Nanobody variants against Paenibacillus exosporium protein C

Target, exosporium protein C: MAFTTGYMTNTRDFGTACSNVVVNLVNEDTVNAATVTIQIFFSLVPDTKIPLYVTSVNVPANSIARRTFFIQGVLAYEVQYNVVAAVPSNVVLSNFGLDQFGNVVQEHRVLQSELTTIAVLSPVS

Starting nanobody (VHH): QLQLVESGGGLVQAGGSMRLSCAASRNIANLELGWHRQAPGKQRELVAKIYNKYGLYADSVKGRFTISRDNTKNTVYLQMNSLKVEDTAVYYCAALDYDEGKEYWGQGTQVTVSS

Predicted complex (target, then binder):
Amino acid sequence: MAFTTGYMTNTRDFGTACSNVVVNLVNEDTVNAATVTIQIFFSLVPDTKIPLYVTSVNVPANSIARRTFFIQGVLAYEVQYNVVAAVPSNVVLSNFGLDQFGNVVQEHRVLQSELTTIAVLSPVS
Amino acid sequence: QLQLVESGGGLVQAGGSMRLSCAASRNIANLELGWHRQAPGKQRELVAKIYNKYGLYADSVKGRFTISRDNTKNTVYLQMNSLKVEDTAVYYCAALDYDEGKEYWGQGTQVTVSS
């Protein structure tokens, strides 16, 4: 089951809003592990979509995984997820943008309910 | 399991150039590689990172430093141009395995920029 944040603007008056994206993967299944593929796309120039990060994370039952991705200087980005689990709805996804001081940027918070379901992850090669 | 060894540091005059190398003990193709630095009395800070072919930089070095990698040699490089006295620091090579969530560090190499 695949999801996207959509494309998120990272520019502001000076520099960029977020220097990092923190991804939290929560597996609420009490028995089965889950596998979550994370793909992050970015723009260095307007109207581009380039794969930046691709990883696959195994999340044990009743566990979390947290990953922090460096994005300083990117103009925009998209986070995509693919969940492989016995019960995919037991996997709860969220991501947060952090500024250069490590503070959460509220406009760059994406909770599970804000994700859009997509049929398949975007190509990375 | 992964060993990182930096080389290429030393003394250089301001305005000069230097290239740092970091040799890895195994294949680096699927790792994020980076350079960090720590000046005396300061916290360690990120300089540059590379995943696949795309390098991203701290604002203080953008336009002057270039990170690159050679996967056939299991080596990552930092080309430092237009060096400033404030670039004086110990430079550390780092690798991150996103799949495992594991981070690896070298022992560092000293870079000293004299006026």

The site lay mainly on the target's strands, around I50 to V57 and R67, F69 and F70, with F42 and the loop from I71 to V74 alongside. The nanobody's CDR2 covered a largely hydrophobic patch that included target L52 and F70, while CDR3 lay against target Y53, T55 and F69. Numbering is sequential along each chain and follows no antibody scheme.

All structures and effects described here were predicted by a model, and none was checked in the lab. Each step made one or more swaps in the parent, meaning the best nanobody so far, and was compared with it.

Step 1, Y51I in CDR2, was predicted to weaken binding greatly. The tyrosine had rested against target Y53 and hydrogen-bonded to the backbone of target V54. Isoleucine has neither the ring nor the hydroxyl, which may be why the model could no longer place the nanobody reliably.

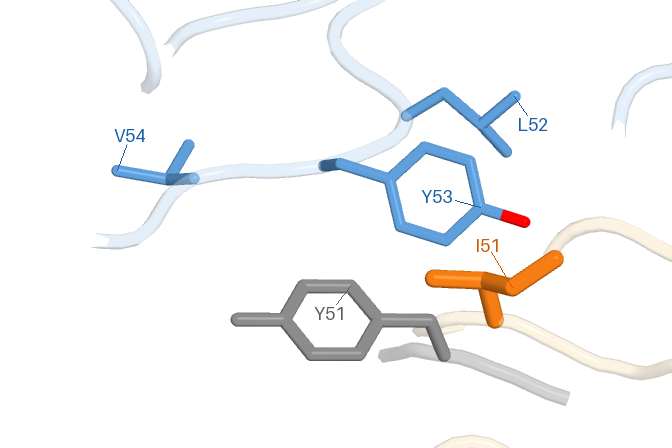
Y51I beside target L52, Y53 and V54, with the old side chain gray, the new one orange and target residues blue. Dashes in these pictures mark polar contacts in a single prediction; only those that persist from model to model count as bonds in the text.

Step 2 combined L56Q and Y57I in CDR2 with G101Q in CDR3, and scored far below the parent. Binder L56 had nestled among target L52, F70, I71 and V74, whereas the other two positions only grazed the target. No dependable complex emerged. A polar amide in that greasy patch was a plausible cause, though the swaps were not separated.

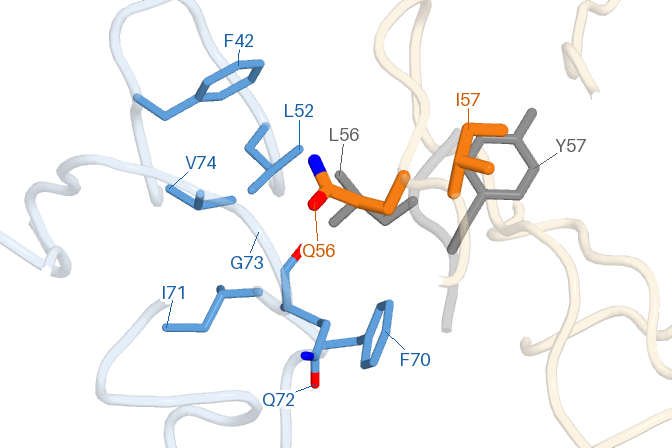
L56Q and Y57I near target L52, F70, I71, Q72 and V74.

Step 3, L33M in CDR1, left predicted binding about the same. Neither leucine nor methionine made lasting contact with the target, so trading one hydrophobic side chain for another had little to act on. The swap was not kept.

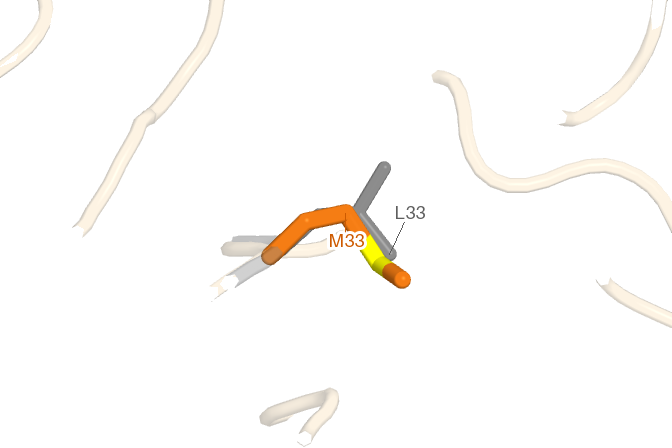
L33M, with no target residue near enough to be drawn.

Step 4 made E32K, Y54H and D99K, one in each CDR, and the variant was much less likely to bind, by the model. Binder E32 had hydrogen-bonded to target Y53, binder Y54 had covered target F42 and I50, and binder D99 had bonded to target T55, S56 and R67. With two charges reversed and a ring made smaller, any of the swaps could have caused the uncertain placement that followed.

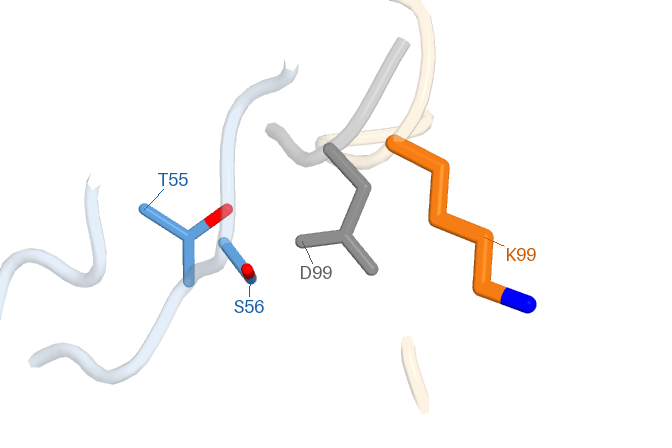
D99K near target T55 and S56, with the variant overlaid on the parent's pose.

Step 5, D99N alone, was predicted to destabilize the complex severely. The aspartate had hydrogen-bonded to target T55 and the backbone of S56, while its own backbone bonded to target T55 and R67. Asparagine is nearly the same size, yet gave no convincing binding geometry, suggesting that the charge or the paired acceptor oxygens mattered.

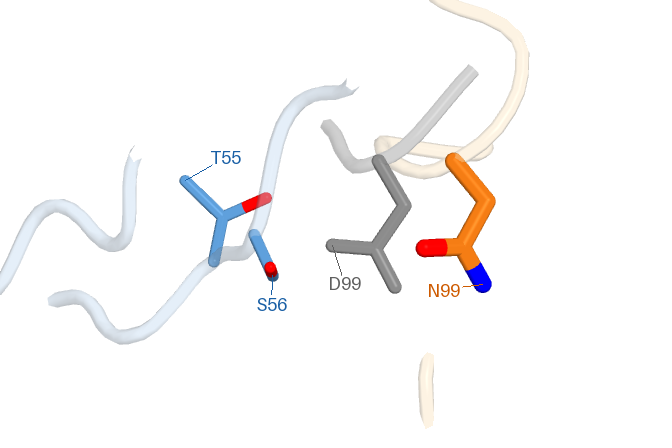
D99N superimposed on the parent's pose, beside target T55 and S56.

Step 6 put D99Q at the same position and scored far below the parent. The model could not settle on an arrangement to replace the aspartate's bonds to target T55, S56 and R67. Glutamine is both neutral and longer, but since asparagine also failed, length alone was an unlikely explanation.

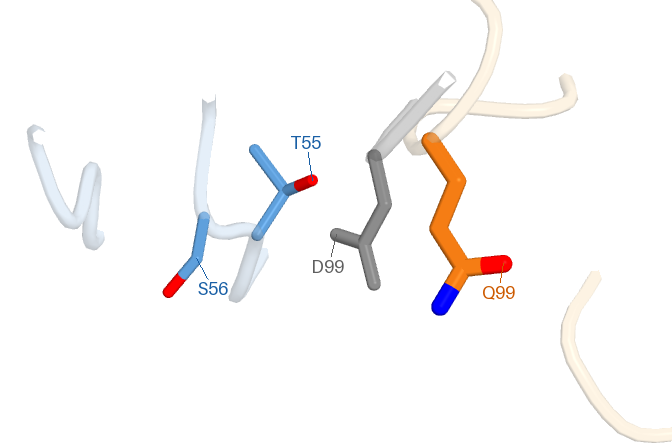
D99Q next to target T55 and S56.

Step 7, A58S in CDR2 with E100D and G101E in CDR3, was predicted to diminish binding sharply. Binder A58 had only brushed target Q72, and the other two had brushed target R67. Such light contacts did not explain the loss of a reliable pose. CDR3 may have needed glycine's backbone freedom at 101.

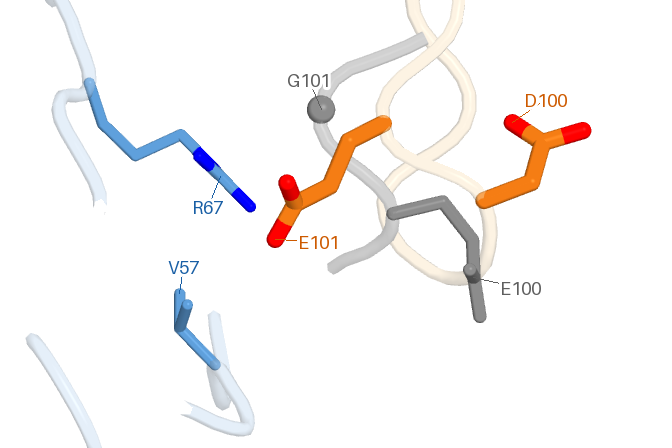
G101E and E100D near target V57 and R67, laid onto the parent's pose.

Step 8 brought together Y51F, A58M and D99Q, and the model rated binding much less likely. Phenylalanine removed the hydroxyl available to the backbone of target V54, and the nanobody's position became uncertain. D99Q had already been very costly alone, so little could be concluded about its companions.

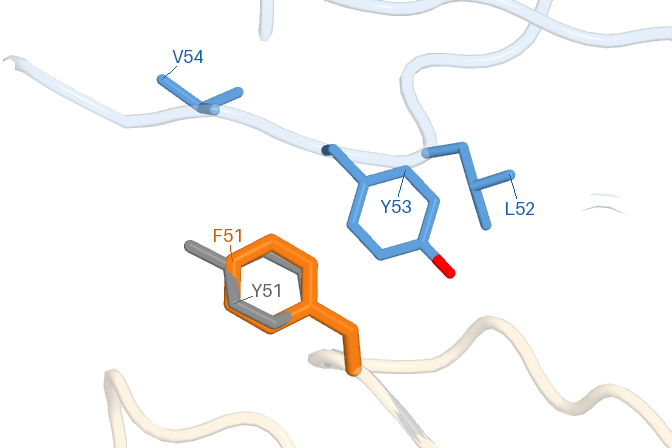
Y51F overlaid on the parent's pose, with target L52, Y53 and V54.

Step 9 made L33M, N52K and Y98F, and was predicted to strengthen binding greatly. Binder positions 33 and 52 had no persistent target contact before or after. In CDR3, F98 still lay against target Y53, T55 and F69. It lost the tyrosine's hydrogen bond to the backbone of target T68, but its own backbone now bonded to target T55 as well as R67. Dropping the hydroxyl may have let the loop seat better, although this step alone could not assign credit. The variant became the parent, carrying all three swaps.

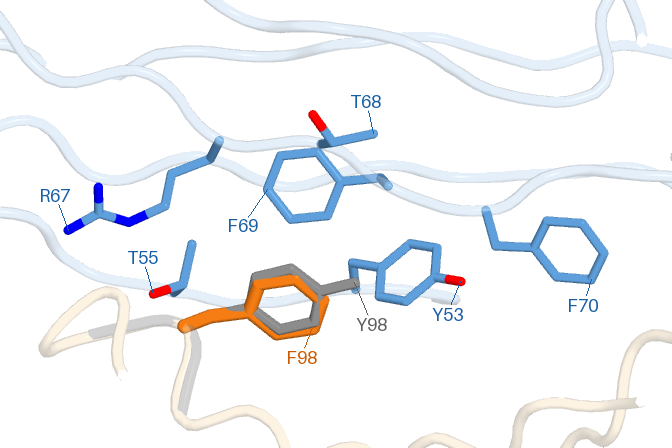
Y98F among target Y53, T55, R67, T68 and F69.

Step 10, L56F, scored far below the new parent. Leucine had fitted against target L52, F70, I71 and V74, while phenylalanine reached only F70 and Q72. Binder Y51 and Y54 picked up contact with target L52, but a hydrogen bond from binder framework residue D59 to target Q72 disappeared. The ring seemed too bulky for the leucine's niche.

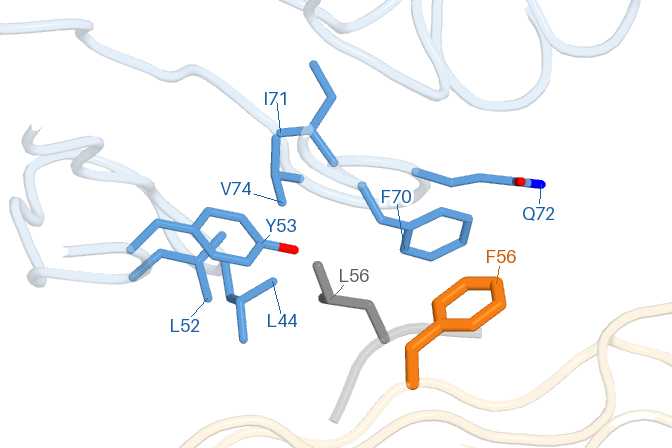
L56F with target L52, F70, I71, Q72 and V74.

Step 11, F98L, was predicted to boost binding. Leucine kept the same contacts with target Y53, T55 and F69 and the same backbone bonds to T55 and R67, so the contacts did not account for the gain. A smaller, more flexible hydrophobe may simply have fitted better beside the target's rings. L98 was carried forward with M33 and K52.

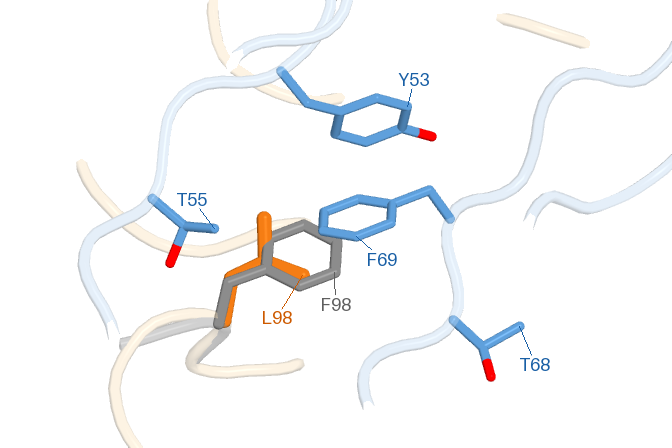
F98L against target Y53, T55, T68 and F69.

Step 12, Y57W in CDR2, was predicted to weaken binding. Both rings merely skimmed target F70 and Q72. The larger indole bought no new contact, and the reason for the decline was unclear, so the parent kept its tyrosine.

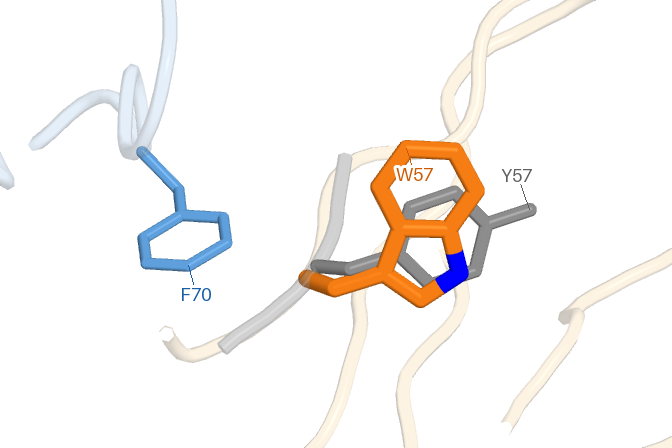
Y57W beside target F70.

Step 13 introduced E32W, L56F and A58W, which left the nanobody far less likely to bind, by the model. The swaps removed the carboxylate that bonded to target Y53 and added bulk near target F70 and Q72, and no trustworthy complex resulted. L56F had been harmful alone and probably contributed here.

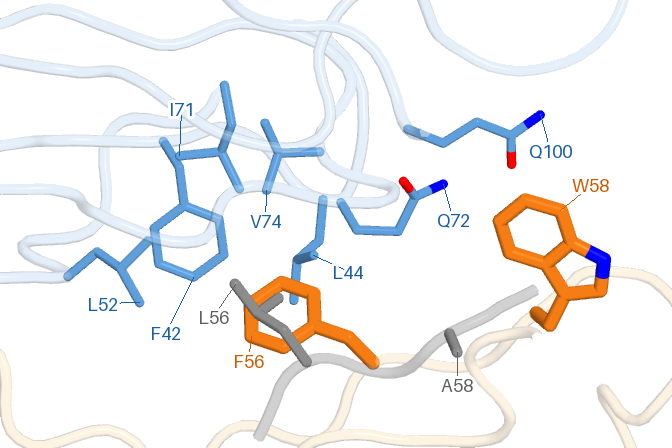
L56F and A58W near target L52, I71, Q72 and V74.

Step 14, L98Y, scored far below the parent. In place of leucine's fit against target Y53, T55 and F69, there was no well-defined binding mode. This variant differed from the step 9 design only by the hydroxyl at 98, which suggested that Y98F had mattered there. A polar tip apparently suited this spot poorly, even though it had found a hydrogen bond in the starting design.

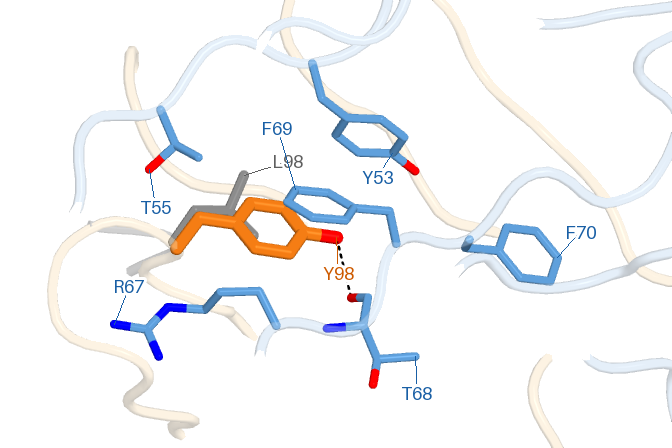
L98Y with target Y53, T55, R67, T68 and F69.

Step 15, K49L and L56W in CDR2 with E100D in CDR3, was predicted to destabilize the complex strongly. Binder K49 had leaned on target F70, next to the patch filled by binder L56, while E100 had hardly reached target R67. The variant could not be placed with confidence. Tryptophan probably crowded a niche that had already disfavored phenylalanine, though the other swaps may have added to the loss.

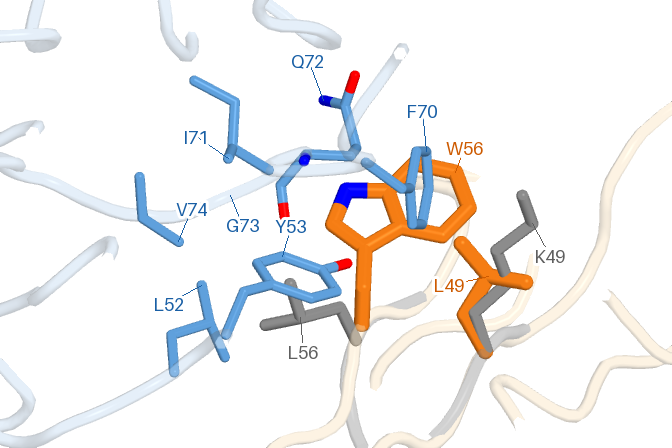
L56W and K49L laid onto the parent's pose, near target L52, F70, I71 and V74.

Step 16 combined K49F, Y54V and D99L, and predicted binding diminished steeply. In this parent, binder Y54 spanned target F42, L44 and I50, a reach that valine would struggle to match. Leucine at 99 could offer no side-chain hydrogen bonds to target T55 or S56. The modelled geometry was unreliable, and the effect of a ring at 49, beside target F70, remained unknown.

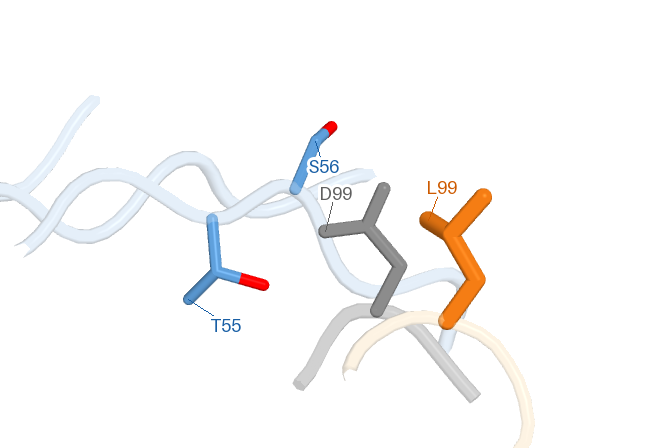
D99L superimposed on the parent's pose, next to target T55 and S56.

Step 17, with Y51I, Y57I and A58F all in CDR2, scored far below the parent. Binder Y51 had lain against target Y53 and V54 and bonded to the latter's backbone, while positions 57 and 58 sat at the fringe by target F70 and Q72. As in step 1, no clear pose emerged, so Y51I may have been sufficient.

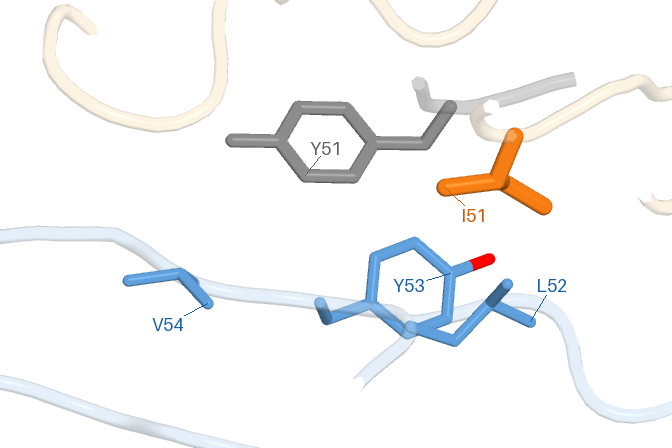
Y51I near target L52, Y53 and V54.

Step 18, L98G, was predicted to weaken binding drastically. Glycine could in principle keep the backbone bonds to target T55 and R67, but it has no side chain to lay against Y53 and F69, and the model found no secure placement. Going smaller evidently helped only while enough hydrophobic surface remained.

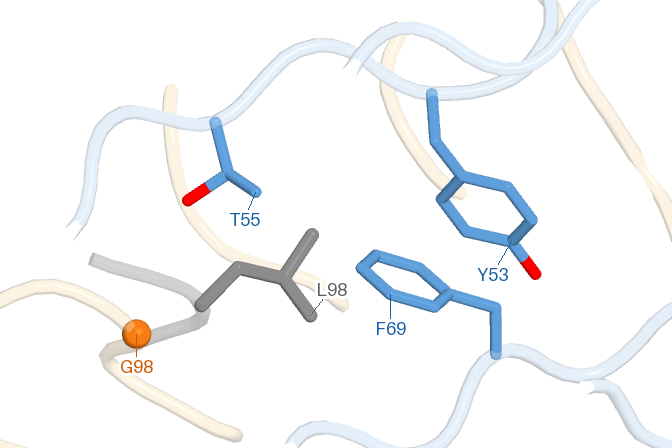
L98G overlaid on the parent's pose, with target Y53, T55 and F69.

Step 19, G101R, made binding much less likely, by the model. The glycine had made only glancing contact with target R67, and the variant's orientation was uncertain. Repulsion between the arginines was possible. However, variants carrying glutamine or glutamate here had also fared badly, albeit alongside other swaps, so a need for glycine's small size or flexibility fitted the series better.

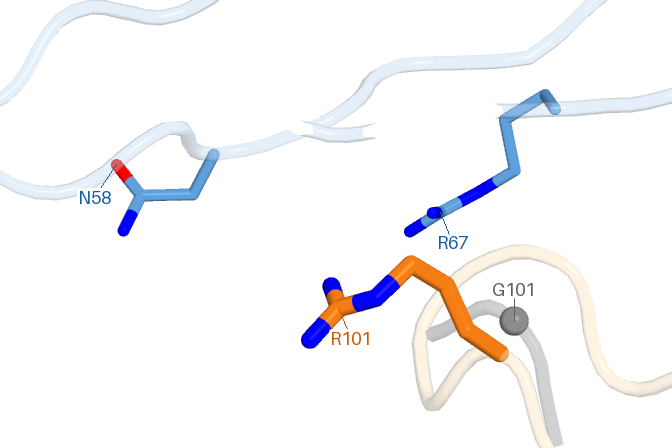
G101R laid onto the parent's pose, near target N58 and R67.

The best design overall came from step 11 and differed from the start by L33M, N52K and Y98L. It scored far above the starting nanobody, and its predicted interface was moderately confident.

Final nanobody: QLQLVESGGGLVQAGGSMRLSCAASRNIANLEMGWHRQAPGKQRELVAKIYKKYGLYADSVKGRFTISRDNTKNTVYLQMNSLKVEDTAVYYCAALDLDEGKEYWGQGTQVTVSS

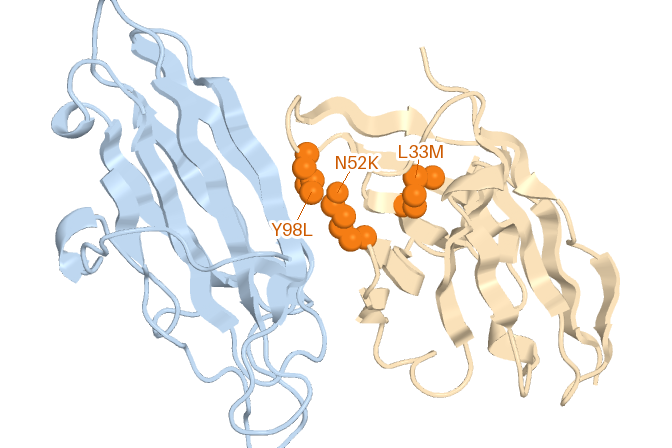
The final complex, with the target pale blue, the nanobody pale orange and side chains that differ from the start as orange spheres.

For this target, the predictions favored well-fitted hydrophobic side chains combined with hydrogen bonds along its strands. In CDR3, that meant a medium-sized nonpolar residue at 98 against target Y53, T55 and F69, with leucine ahead of phenylalanine and both ahead of tyrosine or glycine. Aspartate was preferred at 99, bonding to target T55 and S56, and glycine at 101. In CDR2, the predictions favored tyrosine at 51 for target Y53 and the V54 backbone, and leucine at 56 for the patch formed by target L52, F70, I71 and V74.

Binder E32, L46, K49, Y54 and D59 completed the modelled interface, but none was changed alone, so their individual importance stayed open. The changes to avoid, by the model, were replacing the carboxylate at 99 even with an amide, putting isoleucine at 51 or arginine at 101, and adding aromatic bulk at 56 or, less severely, at 57.